Interviewer: The target is a carbohydrate-binding domain-containing protein from Planctomycetota.

Target sequence: MPLVNPASVFNLRFPCSWKERLWPPAESHLDKACYLPRLAGITDVPDILEIAVGWNEAGLGVRAKVEGLSGSRWCQPTKPEDSDGLHLWIATRPTGESHRAGRFCQRLALLPTGGGKSADKPVAVAAQIPRTSEEASSLPPDAVFIEAVNSSTGWQIEAFLTAPALPGWDPEESPRLGFFAATIDRRLGKIPAFAPPEFPWESDPTTWAELQLIR

Starting minibinder: GIHSIFVDGILVTFNVDGPNKKMGLRALEFFRRLLQRSKREIEQGLSVLDIDEIDRDIAVVRQLEREVAQ

In silico complex, binder last:
């Protein structure tokens, strides 16, 4: 009997272009060609996320916009795994064979609000990957630069993930990243960008997409 | 085996080995939908991929769907 493993069948790879400047947002070189394909019509999830990526030697630039939300955001930096926002899973040394996250895997919760003294600023928080062999480390100071614009129907986040935020970042030696994105929203749930919702993308790096770092 | 195709600048690779039948059928459906989207883009003049190769890949995926579903 042939056996089919979703992790063995599923491997999307997107080009990710080198950009000299990825921060601050007003000076960012992210452009139209940096936007990743929208797969929601094929994966049967709400089509609410627009996301662009670019890289340079200092790190990974991410721009995301979510529309079609309702109600208030629930953003608790002390509970990042459950908080509304953009969640990223990144492997700096993707192997394609390990079903458990390891030392080169990172989950980041990019919250459009909930940070700062008045809980009104965007914030990036390291989050736990389920069934990992490694506990999440807190982010070093200035590991992630983040800005956001909020409205009643959505948010925009622009972030620059510096090498300290991404253990094992070495684009010369490892020019491919395991990469997955999901939107978490208290009313809509968890909305994966690059896989059907029943795939184990929260815990299993073999189900993540890949970014091919190109010049 | 392993199959690869470019769709809108995406390299899609799939491999049909694995023990989880339900997840395997869902993955095959996903890849079939990607291939069908690529075929429509070729028919609309938006892609230069070889439509006969896409049709063969669709047939392979459909055959695998039948085999896994048994």
């Amino acid at each position: 009997m042939p056996l089919v493993n979703p992790a063995s069948v599923f491997n999307l790879r997107f080009p990710c272009s080198w950009k000299e400047r990825l921060w601050p947002p007003a000076e960012s070189h992210l452009d139209k060609a940096c936007y990743l394909p929208r797969l929601a019509g094929i994966t049967d999830v709400p089509d609410i996320l627009e996301i662009a990526v670019g890289w340079n030697e200092a790190g990974l630039g991410v721009r995301a916009k979510v529309e079609g939300l309702s109600g208030s955001r629930w953003c608790q930096p002390t509970k990042p795994e459950d908080s509304d926002g953009l969640h990223l899973w990144i492997a700096t040394r993707p192997t394609g064979e390990s079903h458990r996250a390891g030392r080169f895997c990172q989950r980041l919760a990019l919250l459009p609000t909930g940070g700062g003294k008045s809980a009104d600023k965007p914030v990036a928080v390291a989050a736990q990957i389920p069934r990992t062999s490694e506990e999440a480390s807190s982010l070093p100071p200035d590991a992630v630069f983040i800005e956001a614009v909020n409205s009643s129907t959505g948010w925009q986040i622009e972030a620059f993930l510096t090498a300290p935020a991404l253990p094992g970042w070495d684009p010369e030696e490892s020019p491919r990243l395991g990469f997955f994105a999901a939107t978490i929203d208290r009313r809509l749930g968890k909305i994966p960008a690059f896989a059907p919702p029943e795939f184990p993308w929260e815990s299993d790096p073999t189900t993540w997409a890949e970014l091919q770092l190109i010049r | 085996g392993i199959h690869s195709i470019f769709v809108d600048g995406i390299l899609v690779t799939f491999n049909v080995d694995g023990p989880n039948k339900k997840m395997g059928l869902r993955a095959l459906e996903f890849f079939r939908r990607l291939l069908q989207r690529s075929k429509r883009e070729i028919e609309q003049g938006l892609s230069v991929l070889d439509i006969d190769e896409i049709d063969r890949d669709i047939a392979v995926v459909r055959q695998l769907e039948r085999e896994v579903a048994q």

All structures and binding outcomes here are computed predictions, not measurements.

In the binder's first helix, Leu34 rests against target Ile42. Would L34P give me a better binder?

Designer: No, a far worse one is predicted, with no reliable placement on the target. Proline probably disrupts the helix and sacrifices a hydrophobic contact.

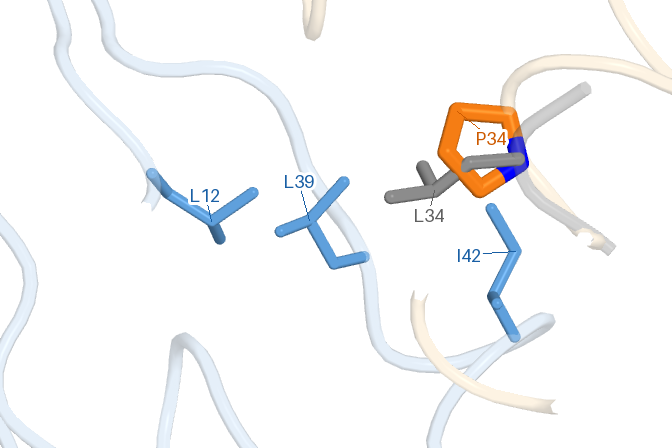
L34P overlaid on the earlier pose, with the old side chain gray, the new orange, and target Leu12, Leu39 and Ile42 blue. Throughout, dashed lines are the polar contacts of just the one model drawn; the text goes by what most predictions agree on, which may be fewer bonds.

Interviewer: Binder Phe30 touches target Phe10, Leu12, Ile42, Thr43 and Pro196. How does F30Y/L34G affect recognition?

Designer: Predicted recognition suffers badly, and no convincing complex forms. Tyrosine may bury a hydroxyl, and glycine may loosen the helix, but their effects can't be separated.

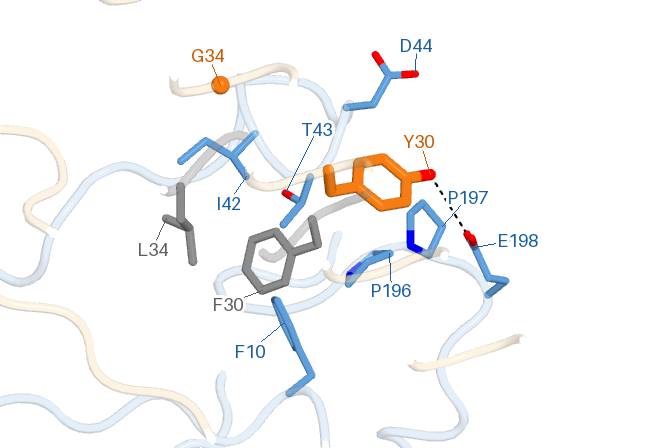
F30Y/L34G with target Phe10, Ile42, Thr43 and Pro196.

Interviewer: In the binder's loop, Asp17 shares a backbone hydrogen bond with target Asn5, while Asn20 grazes target Val4 and Pro6. Does D17T/N20F beat the working design?

Designer: No, they're predicted to be on par. Thr17 bonds to the target backbone at Ser8 and Val9, and Phe20 brushes Val4. The binder shifts, gaining contacts with target Pro37 through Leu39 and losing some with Leu12 through Phe14, perhaps an even trade.

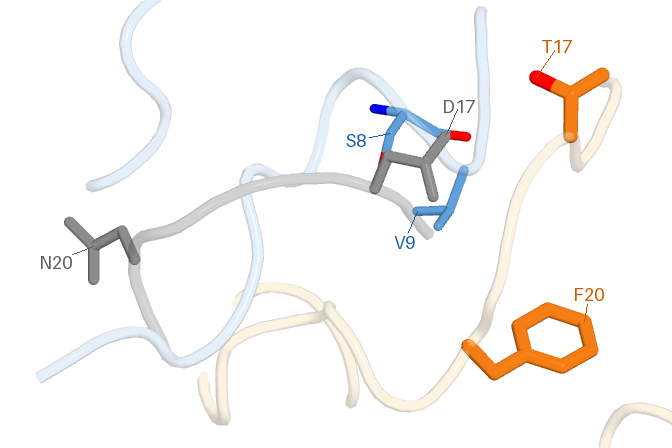
D17T/N20F with target Ser8 and Val9, the old binder overlaid on the new pose.

Interviewer: Binder Leu28 has no steady partner. Binder Arg33 touches target Ile42, hydrogen-bonds to its backbone and salt-bridges Asp44. Tell me what L28M/R33M does to affinity.

Designer: Predicted affinity is about unchanged. Met28 stays unengaged, and Met33 keeps only the Ile42 packing. Other contacts disappear too, so the contacts don't explain the tie.

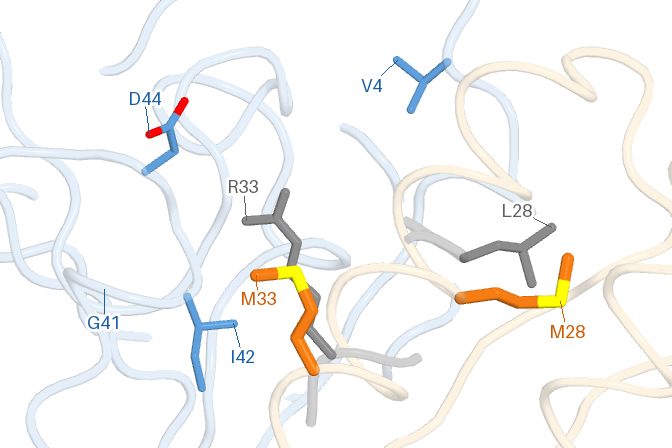
L28M/R33M with target Val4, Ile42 and Asp44.

Interviewer: The binder's loop residue Pro19 leans on target Asn5. Explain briefly how P19Y changes binding.

Designer: It leaves modelled binding much as is. Tyr19 finds no lasting partner, and binder Asp17 loses its bond to Asn5, suggesting these loop contacts matter little.

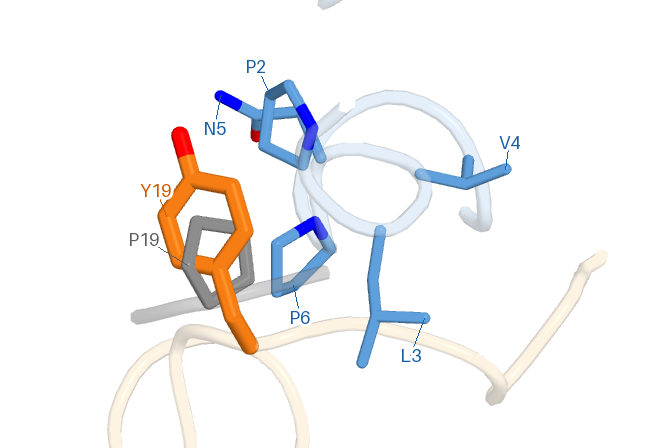
P19Y with target Val4, Asn5 and Pro6.

Interviewer: On the binder's second strand, Ile10 meets target Leu12, Phe14 and Pro37. Is I10L likely to make it stickier?

Designer: No, binding is expected to stay similar. Yet the binder shifts, Leu10 loses those contacts, and backbone bonds to target Asn11 and Arg13 vanish. Why that costs so little is unclear.

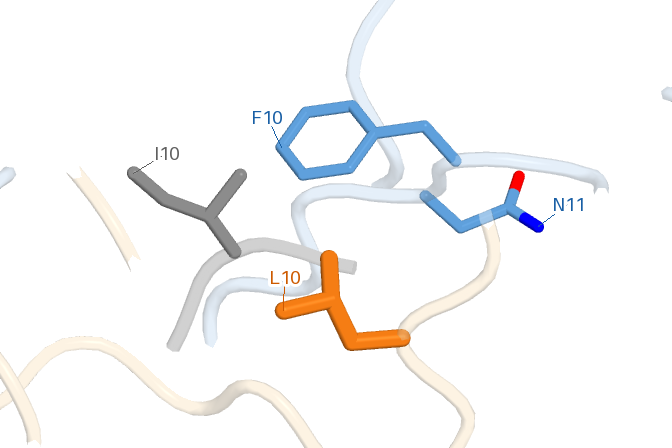
I10L with target Phe10 and Asn11, the old binder overlaid on the new pose.

Interviewer: Would ordering L28T, at that unengaged helix position, give me a better binder?

Designer: No, an equivalent one is predicted, although the binder shifts and sheds a few contacts. Like leucine and methionine, threonine makes no consistent contact here, which may explain the tolerance.

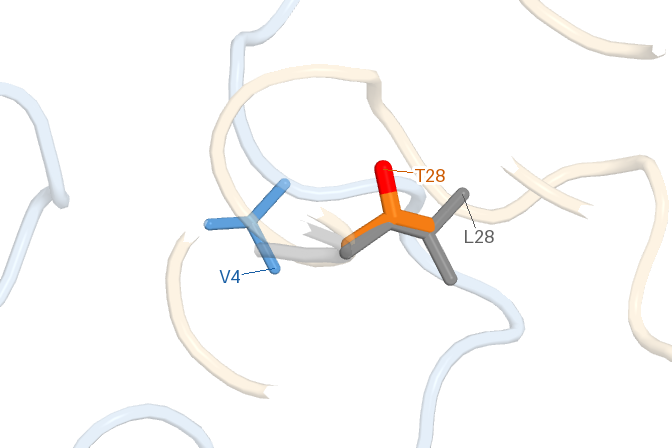
L28T with target Val4.

Interviewer: The binder's own Phe14, on its second strand, lies against target Val9. How does F14V affect recognition?

Designer: Predicted recognition improves, so F14V enters the working design. Val14 only skims target Val9 and Phe10, and some helix contacts are lost, so added packing isn't the explanation. Valine's preference for strands may help.

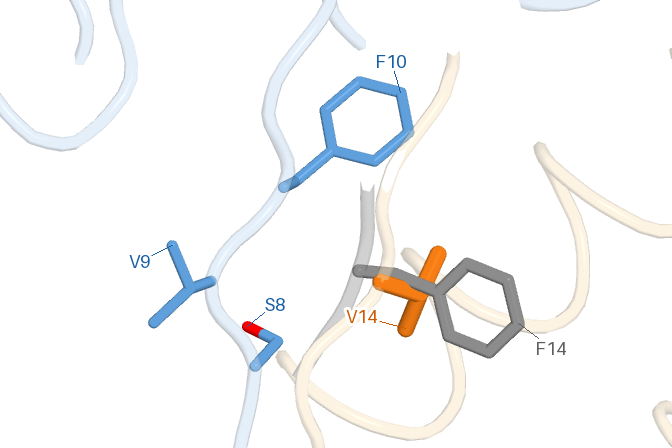
F14V with target Ser8, Val9 and Phe10.

Interviewer: Binder Asp17 now just brushes target Asn5. Is the D17Q version better than the working design?

Designer: No, the predictions put them level. Gln17 holds no steady contact, so this loop side chain seems to contribute little.

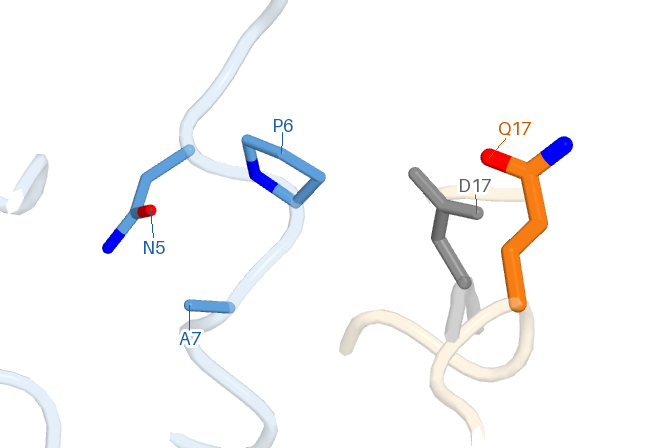
D17Q with target Asn5, Pro6 and Ala7.

Interviewer: Neither Gly18 in the binder's loop nor Gly24 in its first helix consistently touches the target. What does G18S/G24V do to affinity?

Designer: It raises predicted affinity greatly, and both mutations are carried forward. Ser18 lightly touches target Val4 and Val9, while binder Val24 and Met23 now nestle against Val9. Hydrophobic burial and a less flexible backbone could both help, but neither mutation can be credited alone.

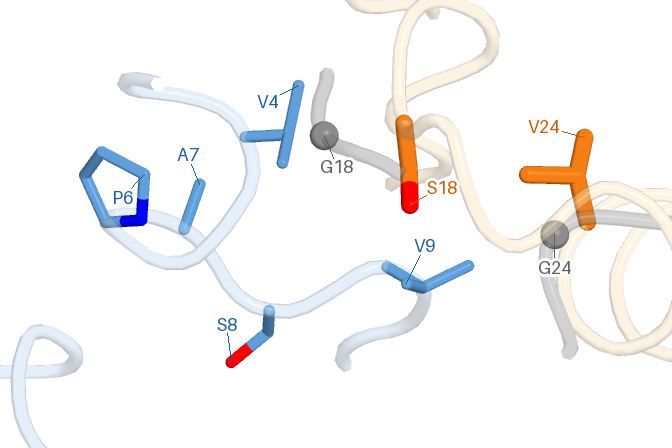
G18S/G24V with target Val4, Pro6 and Val9.

Interviewer: Binder Asn15 pairs backbones with target Val9, and Arg33 still engages target Ile42 and Asp44. How does N15Y/R33V change binding?

Designer: It sharply erodes predicted binding. Tyr15 keeps the pairing and adds contact with target Ser8. Val33 retains Ile42 packing but loses both polar interactions. The Met33 design lost those harmlessly, so valine's poor fit in helices or tyrosine's bulk may be responsible.

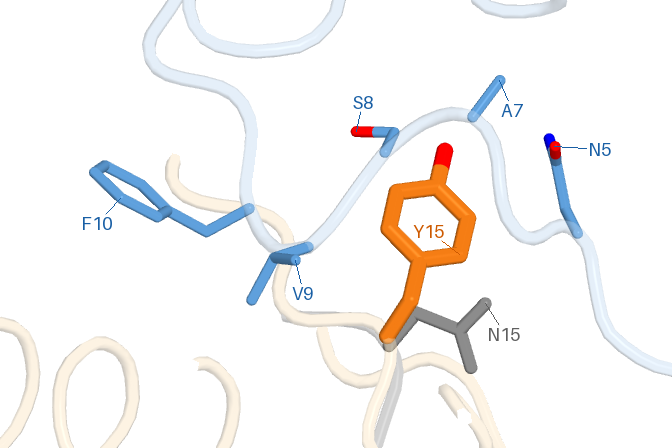
N15Y with target Ser8, Val9 and Phe10.

Interviewer: Binder Ile10 still meets target Leu12, Phe14 and Pro37, and Ala27, in the binder's helix, touches target Phe10. Is I10V/A27V likely to be stickier?

Designer: No, it's expected to be less sticky. Val10 keeps the same partners and Val27 adds target Phe199, but binder Val24 and Phe30 lose target Val9 and Leu39, respectively. Extra bulk at 27 might displace the helix, though either mutation could be at fault.

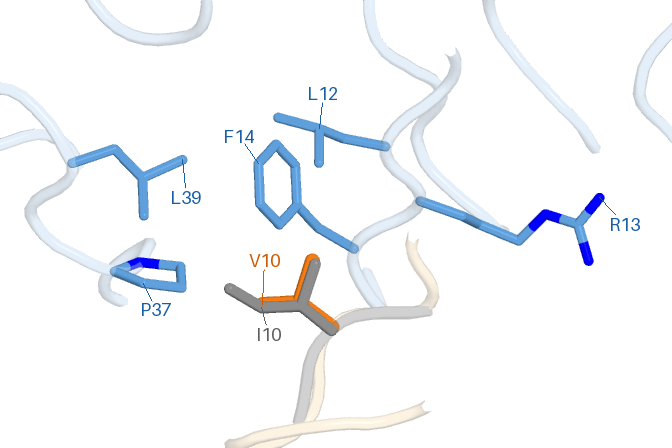
I10V with target Leu12, Phe14 and Pro37.

Interviewer: Phe31, in the same binder helix, now lacks a steady target contact. Would F31T give me a better binder?

Designer: Yes, a better one is predicted, and it becomes the working design. Thr31 only grazes target Phe10, so contacts explain little. Removing a bulky, idle ring may ease the fit.

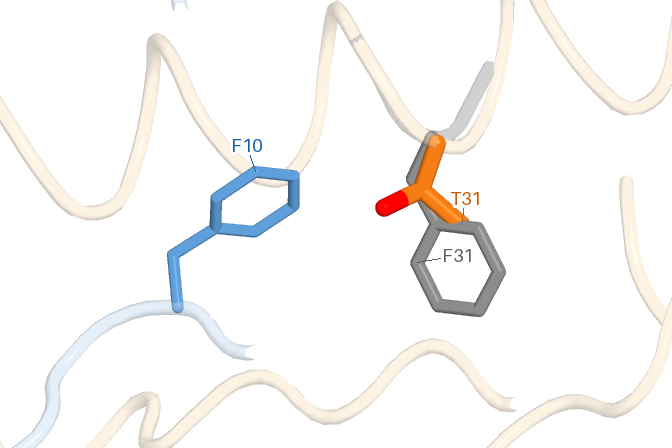
F31T with target Phe10.

Interviewer: Gly9, in a binder loop, skims target Arg13, Phe14 and Pro15. What is the effect of G9Q on recognition?

Designer: Modelled recognition looks essentially the same. Gln9 touches those residues just as lightly, apparently adding nothing useful.

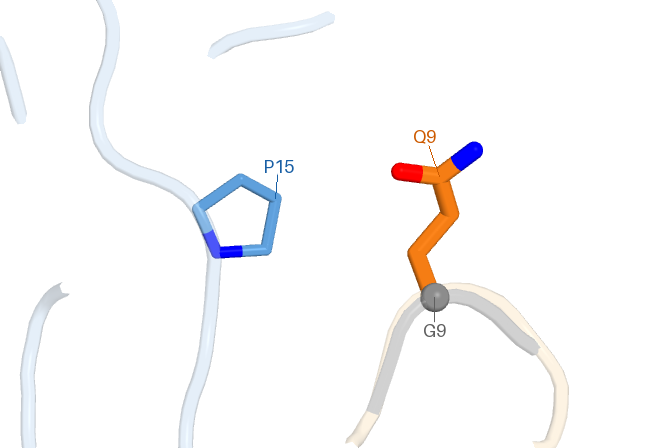
G9Q with target Pro15.

Interviewer: Binder Val14 has only glancing contact with target Val9 and Phe10. Is V14I better than the working design?

Designer: No, they're on par in the predictions. Ile14 makes the same faint contacts, while binder Val12 gains target Phe10. Both branched side chains favor strands, which may make them interchangeable here.

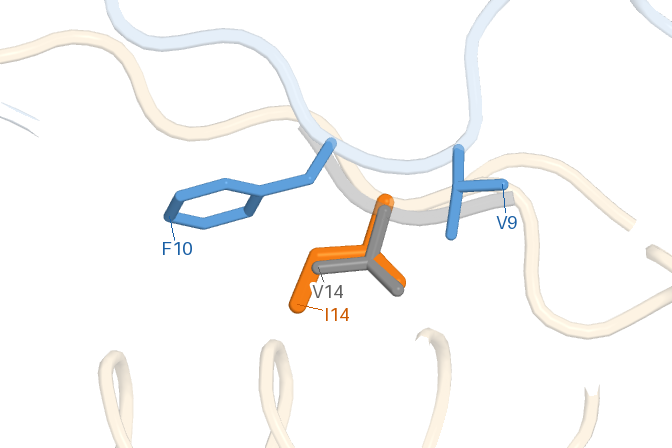
V14I with target Val9 and Phe10.

Interviewer: Which design is best overall?

Designer: F14V/G18S/G24V/F31T, which is predicted to bind far better than the start, with a confidently modelled interface.

Its sequence: GIHSIFVDGILVTVNVDSPNKKMVLRALEFTRRLLQRSKREIEQGLSVLDIDEIDRDIAVVRQLEREVAQ

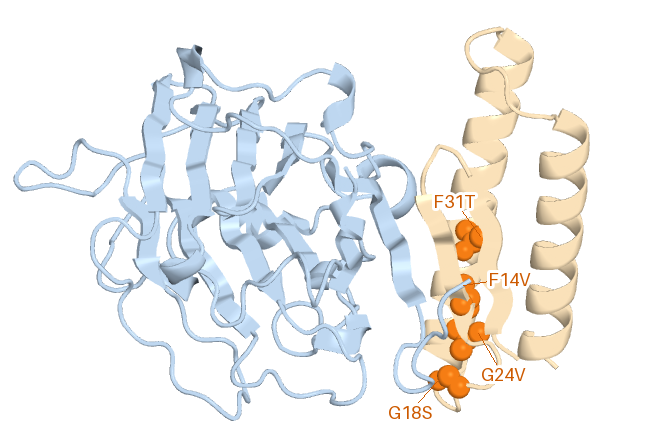
The final complex, with the target pale blue, the binder pale orange and side chains that differ from the start as orange spheres.

Interviewer: What does this target want from a binder?

Designer: The predictions favor a paired strand beside a helix that covers hydrophobic surface. Binder Leu11, Thr13 and Asn15 pair backbones with target Arg13, Asn11 and Val9, while nonpolar Ile10 and Val12 cover target Leu12.

On the binder's helix, hydrophobic Met23 and Val24 meet target Val9, small Ala27 fits against target Phe10, and Phe30 and Leu34 cover the patch around target Ile42. Binder Arg26 and Arg33 complement target Glu198 and Asp44, though the latter bridge appears dispensable.

The predictions also prefer valine or isoleucine at binder position 14 and threonine at 31 over phenylalanine, and Ser18 with Val24 over glycines. Positions 9, 17, 19, 20 and 28 tolerate the mutations tried. Avoid proline at 34 and the pairs F30Y/L34G, N15Y/R33V and I10V/A27V, each of which alters the helix's binding face.